# Redesigning a nanobody against holo-[acyl-carrier-protein] synthase

The nanobody covered a largely helical surface of holo-[acyl-carrier-protein] synthase from Planctomycetota, where aromatic and aliphatic side chains lay among charged groups, with a loop alongside. All structures and outcomes described here were predicted by computation, and none was measured.

Target sequence: MTIHRLGTHIVECARIANMIAQHGELFLERVYSIGEIEYCGQQGSPHHLYAARWAAKEAVLKVLMTRKTAGIRWTELEVVVDSDGEPRVVLSGRAKKMAEEIGIDEILLTIAHCRTYATATAISLLEDPSSYAD

Starting nanobody: QVQLAETGGGLVQPGGARTLSCAASESISDNTIMGWYRQAPGKPRELVAEIDGEGATRYGDSLKGRFTISRDNAANTVNLQMNNLAPEDTALYYCNAWILSRGDFELYWGQGTQVTVSS

Predicted starting complex, target first:
């Protein structure tokens, strides 16, 4: 596997909190999957978790493309937490198709936050396309 | 600064049909999702239909396939065909546009158009 791209993003938790306050469930449903909403809503400080997922989605978009969001819904960039508590991204829809077209085999994801900021870093890994010539 | 203008509301008899139209003041990009929401008195606003720049659609659960959303990118319009209207469809219908860009989230609403299904 070969490293393709690295993306990082930082966001103010207050900005996400303000979007939630202004738009409520309409904002949440547009940006986050049902699973993400359920996970974040069960926690004691959900705005930090929502902000972390915003940062993760931005980082993932950076490793999928440089400037184009061509019909990708942000719910297609679902952040899930595995049994060890580690974040992973699950792609669906157009995001998944774009990753397949690029030849991305895996996207590594890490997330951190504090009271004020949330950040995420994504690394896309390619299969070596030259090794599959017929 | 996108402005949205709804047309097509009014009084309709039960079983009737209506087409709502929403015109945007500016060109709508592929990353814009447009849709229709409705709000009946005393009830929360609910999704009726939405369509993205690629033509993929999503509908509210309560509509049972009676409504169809379509998009005309050349005209910058989104239309909602409503069939077999019933008194429970009486509501103020809002057009919206969601623009989700790098580092930002923008939501625009129209003023709403009233659809009233008389009993």
């Amino acid at each position: 596997m070969t490293i393709h791209r690295l993306g990082t993003h930082i966001v103010e938790c207050a900005r996400i909190a303000n979007m939630i306050a202004q738009h409520g469930e309409l904002f949440l449903e547009r940006v986050y999957s049902i699973g993400e909403i359920e996970y974040c809503g069960q926690q004691g400080s959900p705005h930090h978790l929502y902000a972390a997922r915003w940062a993760a989605k931005e980082a993932v978009l950076k490793v999928l493309m440089t400037r184009k969001t061509a019909g990708i819904r942000w719910t297609e960039l679902e952040v899930v937490v595995d049994s060890d508590g580690e974040p992973r991204v699950v792609l669906s829809g157009r995001a998944k198709k774009m990753a397949e077209e690029i030849g991305i085999d895996e996207i590594l994801l890490t997330i951190a936050h504090c009271r004020t900021y949330a950040t995420a870093t994504a690394i896309s890994l390619l299969e070596d396309p030259s090794s599959y010539a017929d | 600064q996108v402005q949205l203008a709804e047309t097509g509301g009014g009084l309709v008899q039960p079983g009737g049909a209506r087409t709502l139209s929403c015109a945007a003041s500016e060109s709508i990009s592929d990353n814009t999702i447009m849709g229709w929401y409705r709000q009946a008195p005393g009830k929360p606003r609910e999704l009726v239909a939405e369509i993205d720049g690629e033509g993929a659609t999503r509908y509210g659960d309560s509509l049972k396939g009676r409504f169809t959303i379509s998009r005309d990118n050349a005209a910058n319009t989104v239309n909602l065909q409503m069939n077999n209207l019933a008194p429970e469809d009486t509501a103020l219908y809002y057009c919206n546009a969601w623009i989700l860009s790098r580092g930002d989230f923008e939501l625009y609403w129209g003023q709403g158009t009233q659809v009233t299904v008389s009993s």

Residues are numbered sequentially along each chain, without an antibody numbering scheme. Each mutant was built on and compared with the current lead, the best design up to that point, beginning with the starting nanobody.

## 1. Mutant E54D

Binder E54, in CDR2, rested against target R94. Shortening it to aspartate left predicted binding essentially unchanged, and the swap was not kept. The new residue could not be placed reliably, so its contacts offered no explanation.

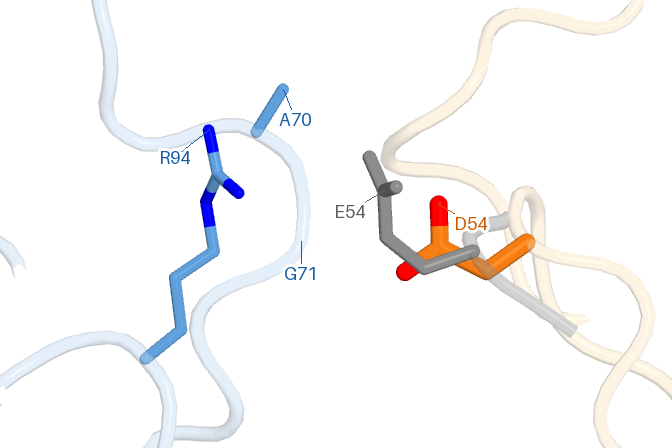
The E54D swap, with the old side chain in gray, the new one in orange, and target A70, G71 and R94 in blue. The close-ups each come from a single predicted structure, whose polar contacts are dashed; the description keeps to bonds found in a majority of the models.

## 2. Mutant N31D

In CDR1, binder N31 formed a hydrogen bond to target T69. The aspartate mutant ranked about the same and was set aside. D31 only grazed T69, suggesting that the hydrogen bond contributed little.

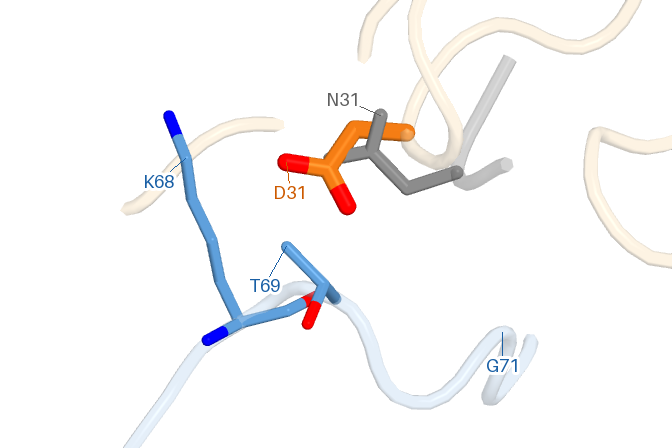
N31D beside target K68, T69 and G71.

## 3. Mutant R102K

Binder R102, in CDR3, made a salt bridge with target E58 but also lay against the positively charged target K62. The calculation had no real preference for lysine, so arginine stayed. K102 scarcely reached E58, and the lost attraction may have been offset by relief from repulsion.

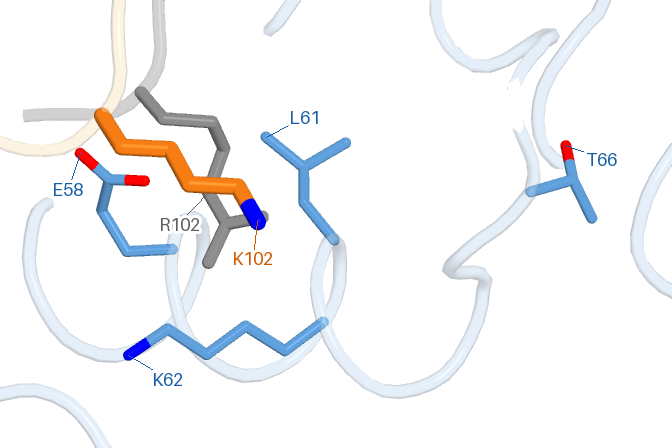
R102K with target E58, L61, K62 and T66.

## 4. Mutant L100N

Binder L100, also in CDR3, packed against target W74. With asparagine there, predicted binding was reduced, and leucine was retained. No dependable pose emerged, but a polar amide was probably a poor substitute for hydrocarbon against the indole ring.

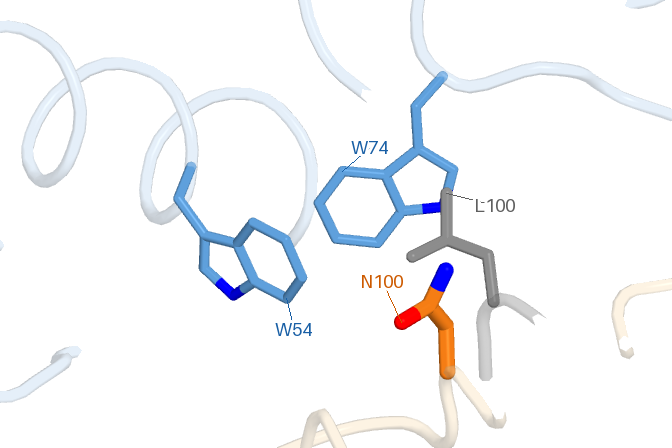
L100N near target W54 and W74.

## 5. Mutant F105Y

The ring of binder F105, in CDR3, sat among target M19, F27, R30, V31 and W54. Adding a hydroxyl was disfavored by the calculation, and the current lead stood. The tyrosine's position was uncertain; perhaps this largely nonpolar pocket could not accommodate the hydroxyl with the rest of the loop as it was.

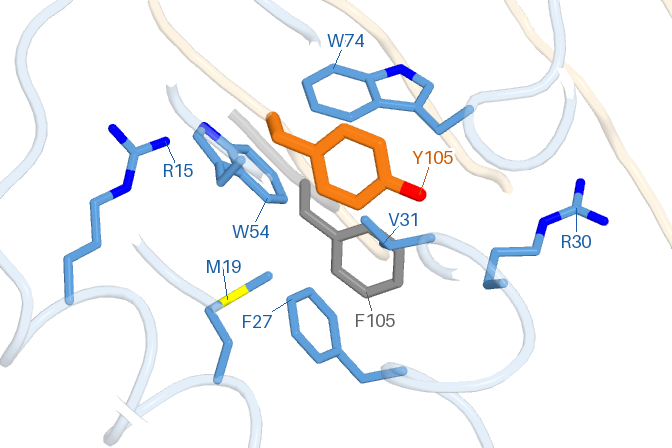
F105Y among target M19, F27, R30, V31 and W54.

## 6. Mutant W98Y/L100I/F105Y

These swaps all fell in CDR3. Binder W98 had touched target L26 and R30, binder L100 had touched target W74, and binder F105 had filled the pocket around target F27. The modelled interface improved greatly, and this mutant became the current lead.

Y98 retained contact with target R30, while I100 reached target R30, V31, W54 and W74. Y105 lay against target H23, F27 and R30 and hydrogen-bonded to R30, as did binder N96. Binder R58 no longer approached the like charge of R30, and packing was lost between binder R102 and target K62 and between binder L107 and target H23.

Because F105Y alone had ranked worse, its effect may have depended on its neighbors. A smaller ring at 98 and a β-branched residue at 100 could have let the loop repack, although no individual swap could be credited.

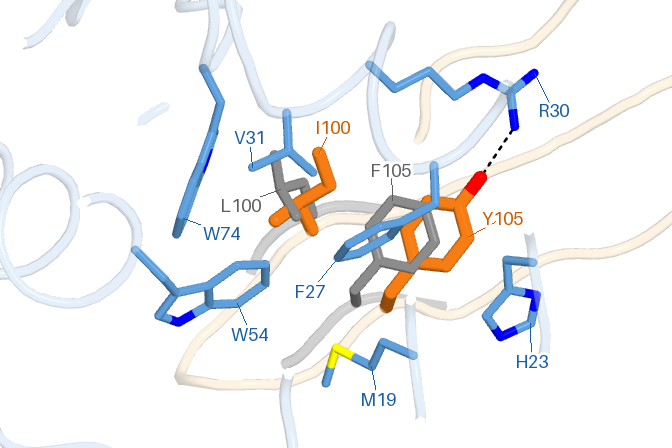
F105Y and L100I with target H23, F27, R30, V31, W54 and W74.

## 7. Mutant E50S/D52E/D104K

In CDR2, binder E50 formed a salt bridge with target R73, and binder D52 brushed target G71 and R94. Binder D104, in CDR3, lightly touched target R15, M19 and W54. The combination ranked far worse and was discarded. Although it gave no trustworthy pose, removing the acid beside R73 and placing a positive charge near R15 were both plausible costs.

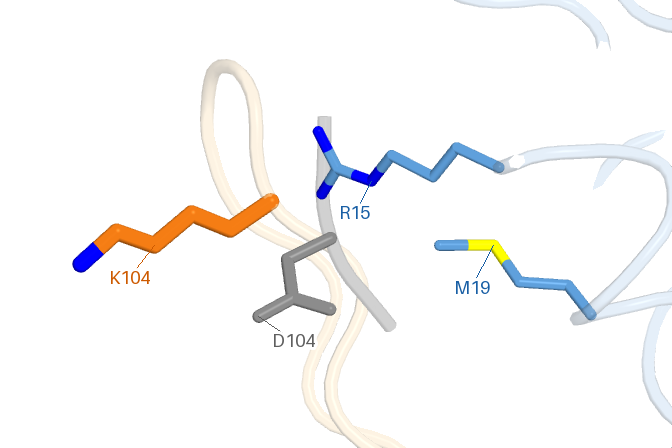
D104K beside target R15 and M19.

## 8. Mutant R58D/D104E/Y105V

Binder R58, in CDR2, lay near the like charge of target R73, and binder D104 skimmed target R15, M19 and W54. Binder Y105 engaged target H23, F27 and R30. Predicted binding was sharply reduced, and none of the swaps was kept. The new contacts were unresolved. Valine could supply neither the ring nor the hydroxyl of tyrosine, a likely penalty that could not be separated from the other changes.

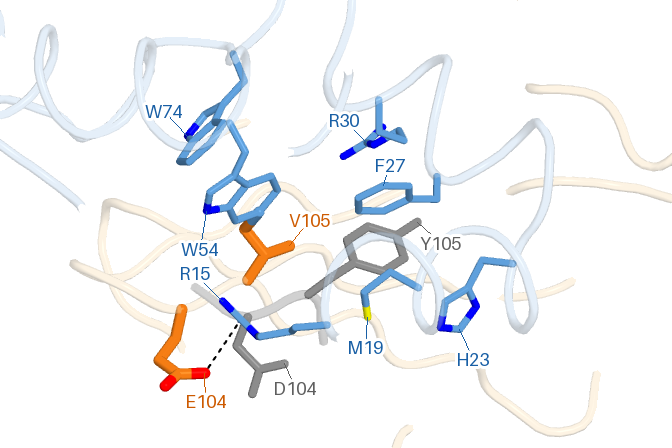
Y105V and D104E with target R15, M19, H23, F27 and R30.

## 9. Mutant G103N

Binder G103, in CDR3, used its backbone to hydrogen-bond with target R15 and E58. Asparagine was favored by the calculation and entered the current lead. N103 preserved those bonds, added hydrogen bonds to target H9 and W54, and packed against target V11. The gain probably came from extending the interface onto the target's strand without sacrificing the backbone anchor.

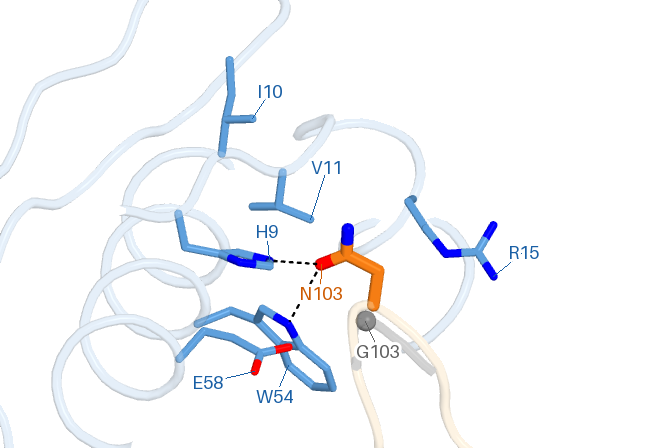
G103N among target H9, I10, V11, R15, W54 and E58.

## 10. Mutant R102D

In the current lead, binder R102 leaned on target H9. Reversing its charge improved predicted binding, and D102 was carried forward. Its backbone hydrogen-bonded to target E58, while binder N103 gained a hydrogen bond to the backbone of target I10. The new carboxylate lay near the like charge of E58, so better seating of the loop seemed a likelier cause than charge pairing.

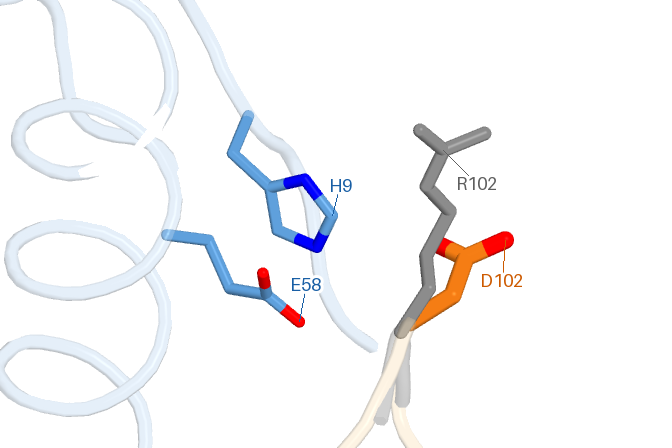
R102D beside target H9 and E58.

## 11. Mutant S101G

Binder S101, in CDR3, made only glancing contact with target W54 and E58. The glycine mutant ranked better and became the current lead. G101 itself hardly touched the target, but binder I100 regained packing against target R30, which had lapsed in the preceding lead. Glycine allows backbone angles that other residues resist, and it may have helped its neighbor settle.

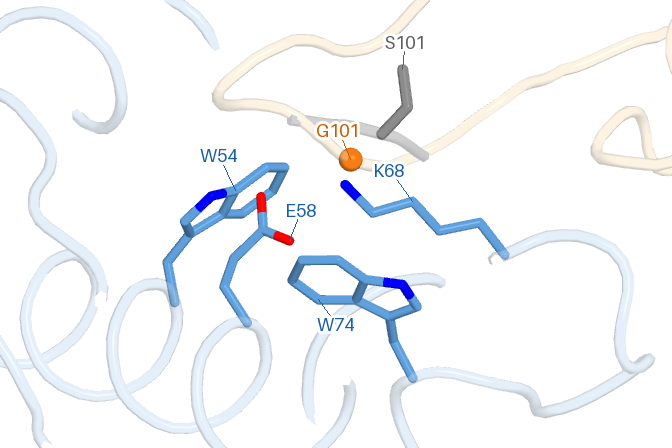
S101G with target W54, E58, K68 and W74.

## 12. Mutant D104T

By this stage, binder D104 formed a salt bridge with target R15. Threonine made no appreciable difference to predicted binding and was not adopted. T104 only brushed target R15, M19 and W54, but binder Y105 gained packing against M19, which possibly compensated for the lost ion pair.

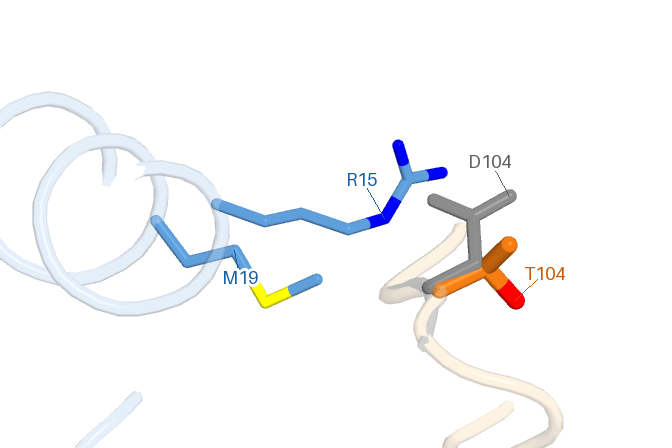
D104T near target R15 and M19.

## 13. Mutant D52Y/Y98R/I100L

Binder D52 grazed target G71, binder Y98 rested on target R30, and binder I100 contacted target R30, V31, W54 and W74. The modelled interface deteriorated severely, leaving the current lead in place. None of the new side chains could be located with confidence. An arginine beside R30 may have been repelled, and leucine may have fitted less closely than isoleucine, but neither effect was isolated.

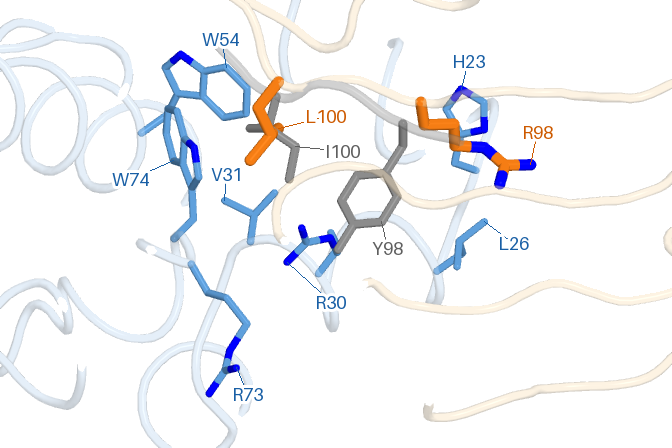
I100L and Y98R with target L26, R30, V31, W54 and W74.

## 14. Mutant R58T/D102F/D104W

Binder R58 sat near target R73, binder D102 bonded through its backbone to target E58, and binder D104 paired with target R15. The calculation strongly disfavored this mutant, and it was dropped.

F102 kept the backbone bond and binder N103 gained packing against R15, but T58 and W104 made only marginal contacts. The lost salt bridge seemed an insufficient explanation, since D104T had been tolerated. The bulky aromatic residues may instead have suited this stretch of the loop poorly.

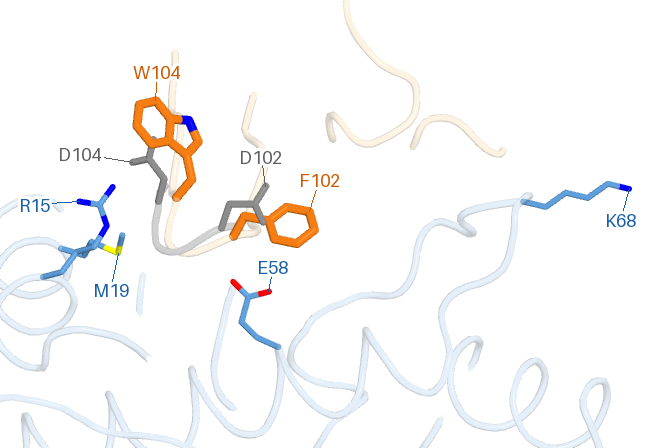
D104W and D102F with target R15, M19, E58 and K68.

## 15. Mutant D30H/N96Q/Y98E

Binder D30, in CDR1, touched target T69. In CDR3, binder N96 hydrogen-bonded to target R30, and binder Y98 lay against the same arginine. The mutant ranked far worse and was not retained.

E98 formed a salt bridge with R30, but H30 and Q96 found no stable partners. Binder Y37, in the framework, lost its hydrogen bond to R30, binder I100 lost contact with target R30 and V31, and binder R58 came near R30's positive charge. The new ion pair apparently could not repay the disruption around it.

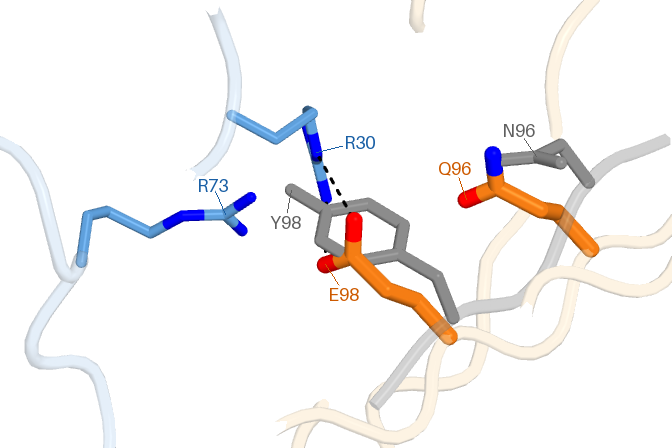
Y98E and N96Q beside target R30 and R73.

## 16. Mutant N31D

Binder N31 now packed against target K68 and hydrogen-bonded to the backbone of target T69. In this setting too, aspartate left predicted binding about the same, and asparagine stayed. D31 simply rested on T69, again suggesting that the hydrogen bond was dispensable.

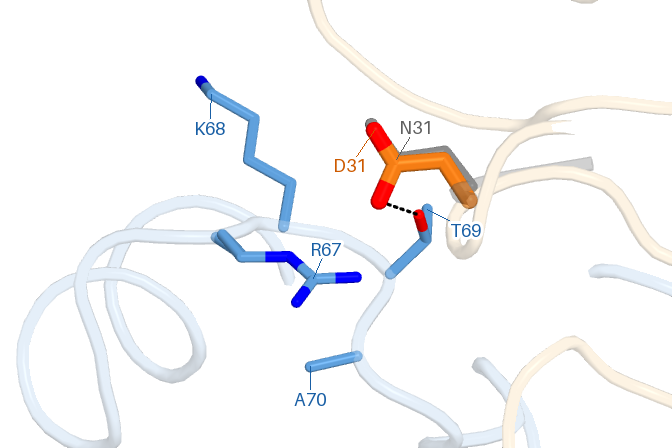
N31D alongside target R67, K68, T69 and A70.

## 17. Mutant I100F

Binder I100 nestled among target R30, V31, W54 and W74. Predicted binding was greatly reduced with phenylalanine, so isoleucine remained. F100 touched V31, W54 and W74 but no longer R30. Considered with L100N, this suggested that the site required a particular shape as well as nonpolar character.

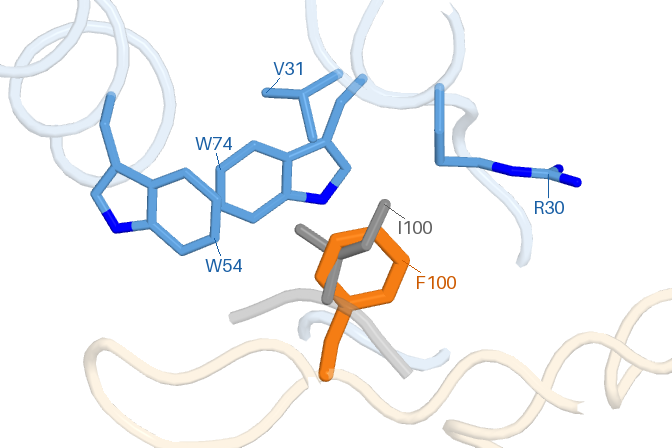
I100F among target R30, V31, W54 and W74.

## 18. Mutant R58Q

Binder R58 still lay close to the like charge of target R73. Glutamine was neither favored nor disfavored, and the current lead was kept. Q58 replaced the apparent repulsion with a hydrogen bond to R73, but these contacts did not explain why no benefit followed.

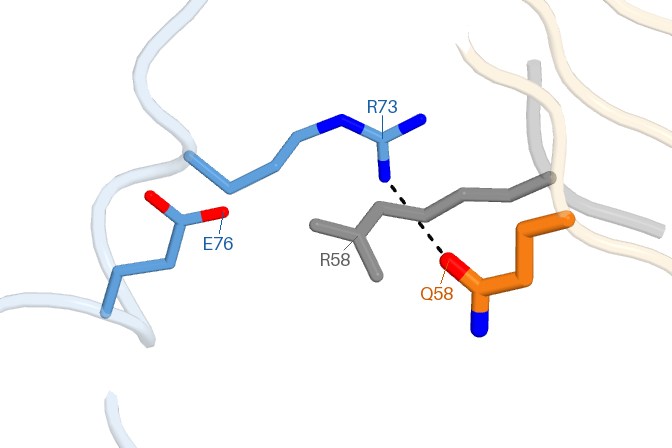
R58Q near target R73 and E76.

## What the predictions favor at this surface

The best design was mutant 11, which carried W98Y/L100I/S101G/R102D/G103N/F105Y, all in CDR3. It ranked far better than the starting nanobody, and its interface was predicted with confidence.

Final nanobody: QVQLAETGGGLVQPGGARTLSCAASESISDNTIMGWYRQAPGKPRELVAEIDGEGATRYGDSLKGRFTISRDNAANTVNLQMNNLAPEDTALYYCNAYIIGDNDYELYWGQGTQVTVSS

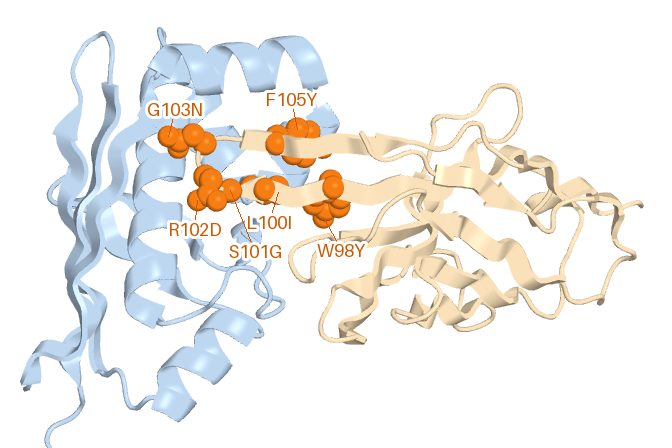
The whole final complex, with the target in pale blue, the binder in pale orange, and side chains that differ from the start as orange spheres.

The predictions favored a binder that surrounded target R30, with hydrogen bonds from binder Y37, N96 and Y105 and packing from binder Y98, I100 and Y105. Position 100 called for a branched aliphatic side chain against target V31, W54 and W74. The tyrosines at 98 and 105 were favored as a set with that isoleucine.

In the intervening loop, the calculation preferred glycine at binder position 101, aspartate over arginine at 102, and an asparagine at 103 that reached the target strand from H9 to V11. Binder E50 supplied an acid for target R30 and R73, although its contribution was never tested alone. Binder positions 31, 54, 58 and 104 each tolerated a modest polar swap.

The clearest things to avoid were a polar amide or an aromatic ring at 100, and tyrosine at 105 without its accompanying swaps. Evidence from combined swaps also argued against a charge at 98, lysine at 104, bulky aromatics at 102 and 104, and valine at 105. Overall, the predictions favored preserving the close fit around target R30 over adding a salt bridge at its expense.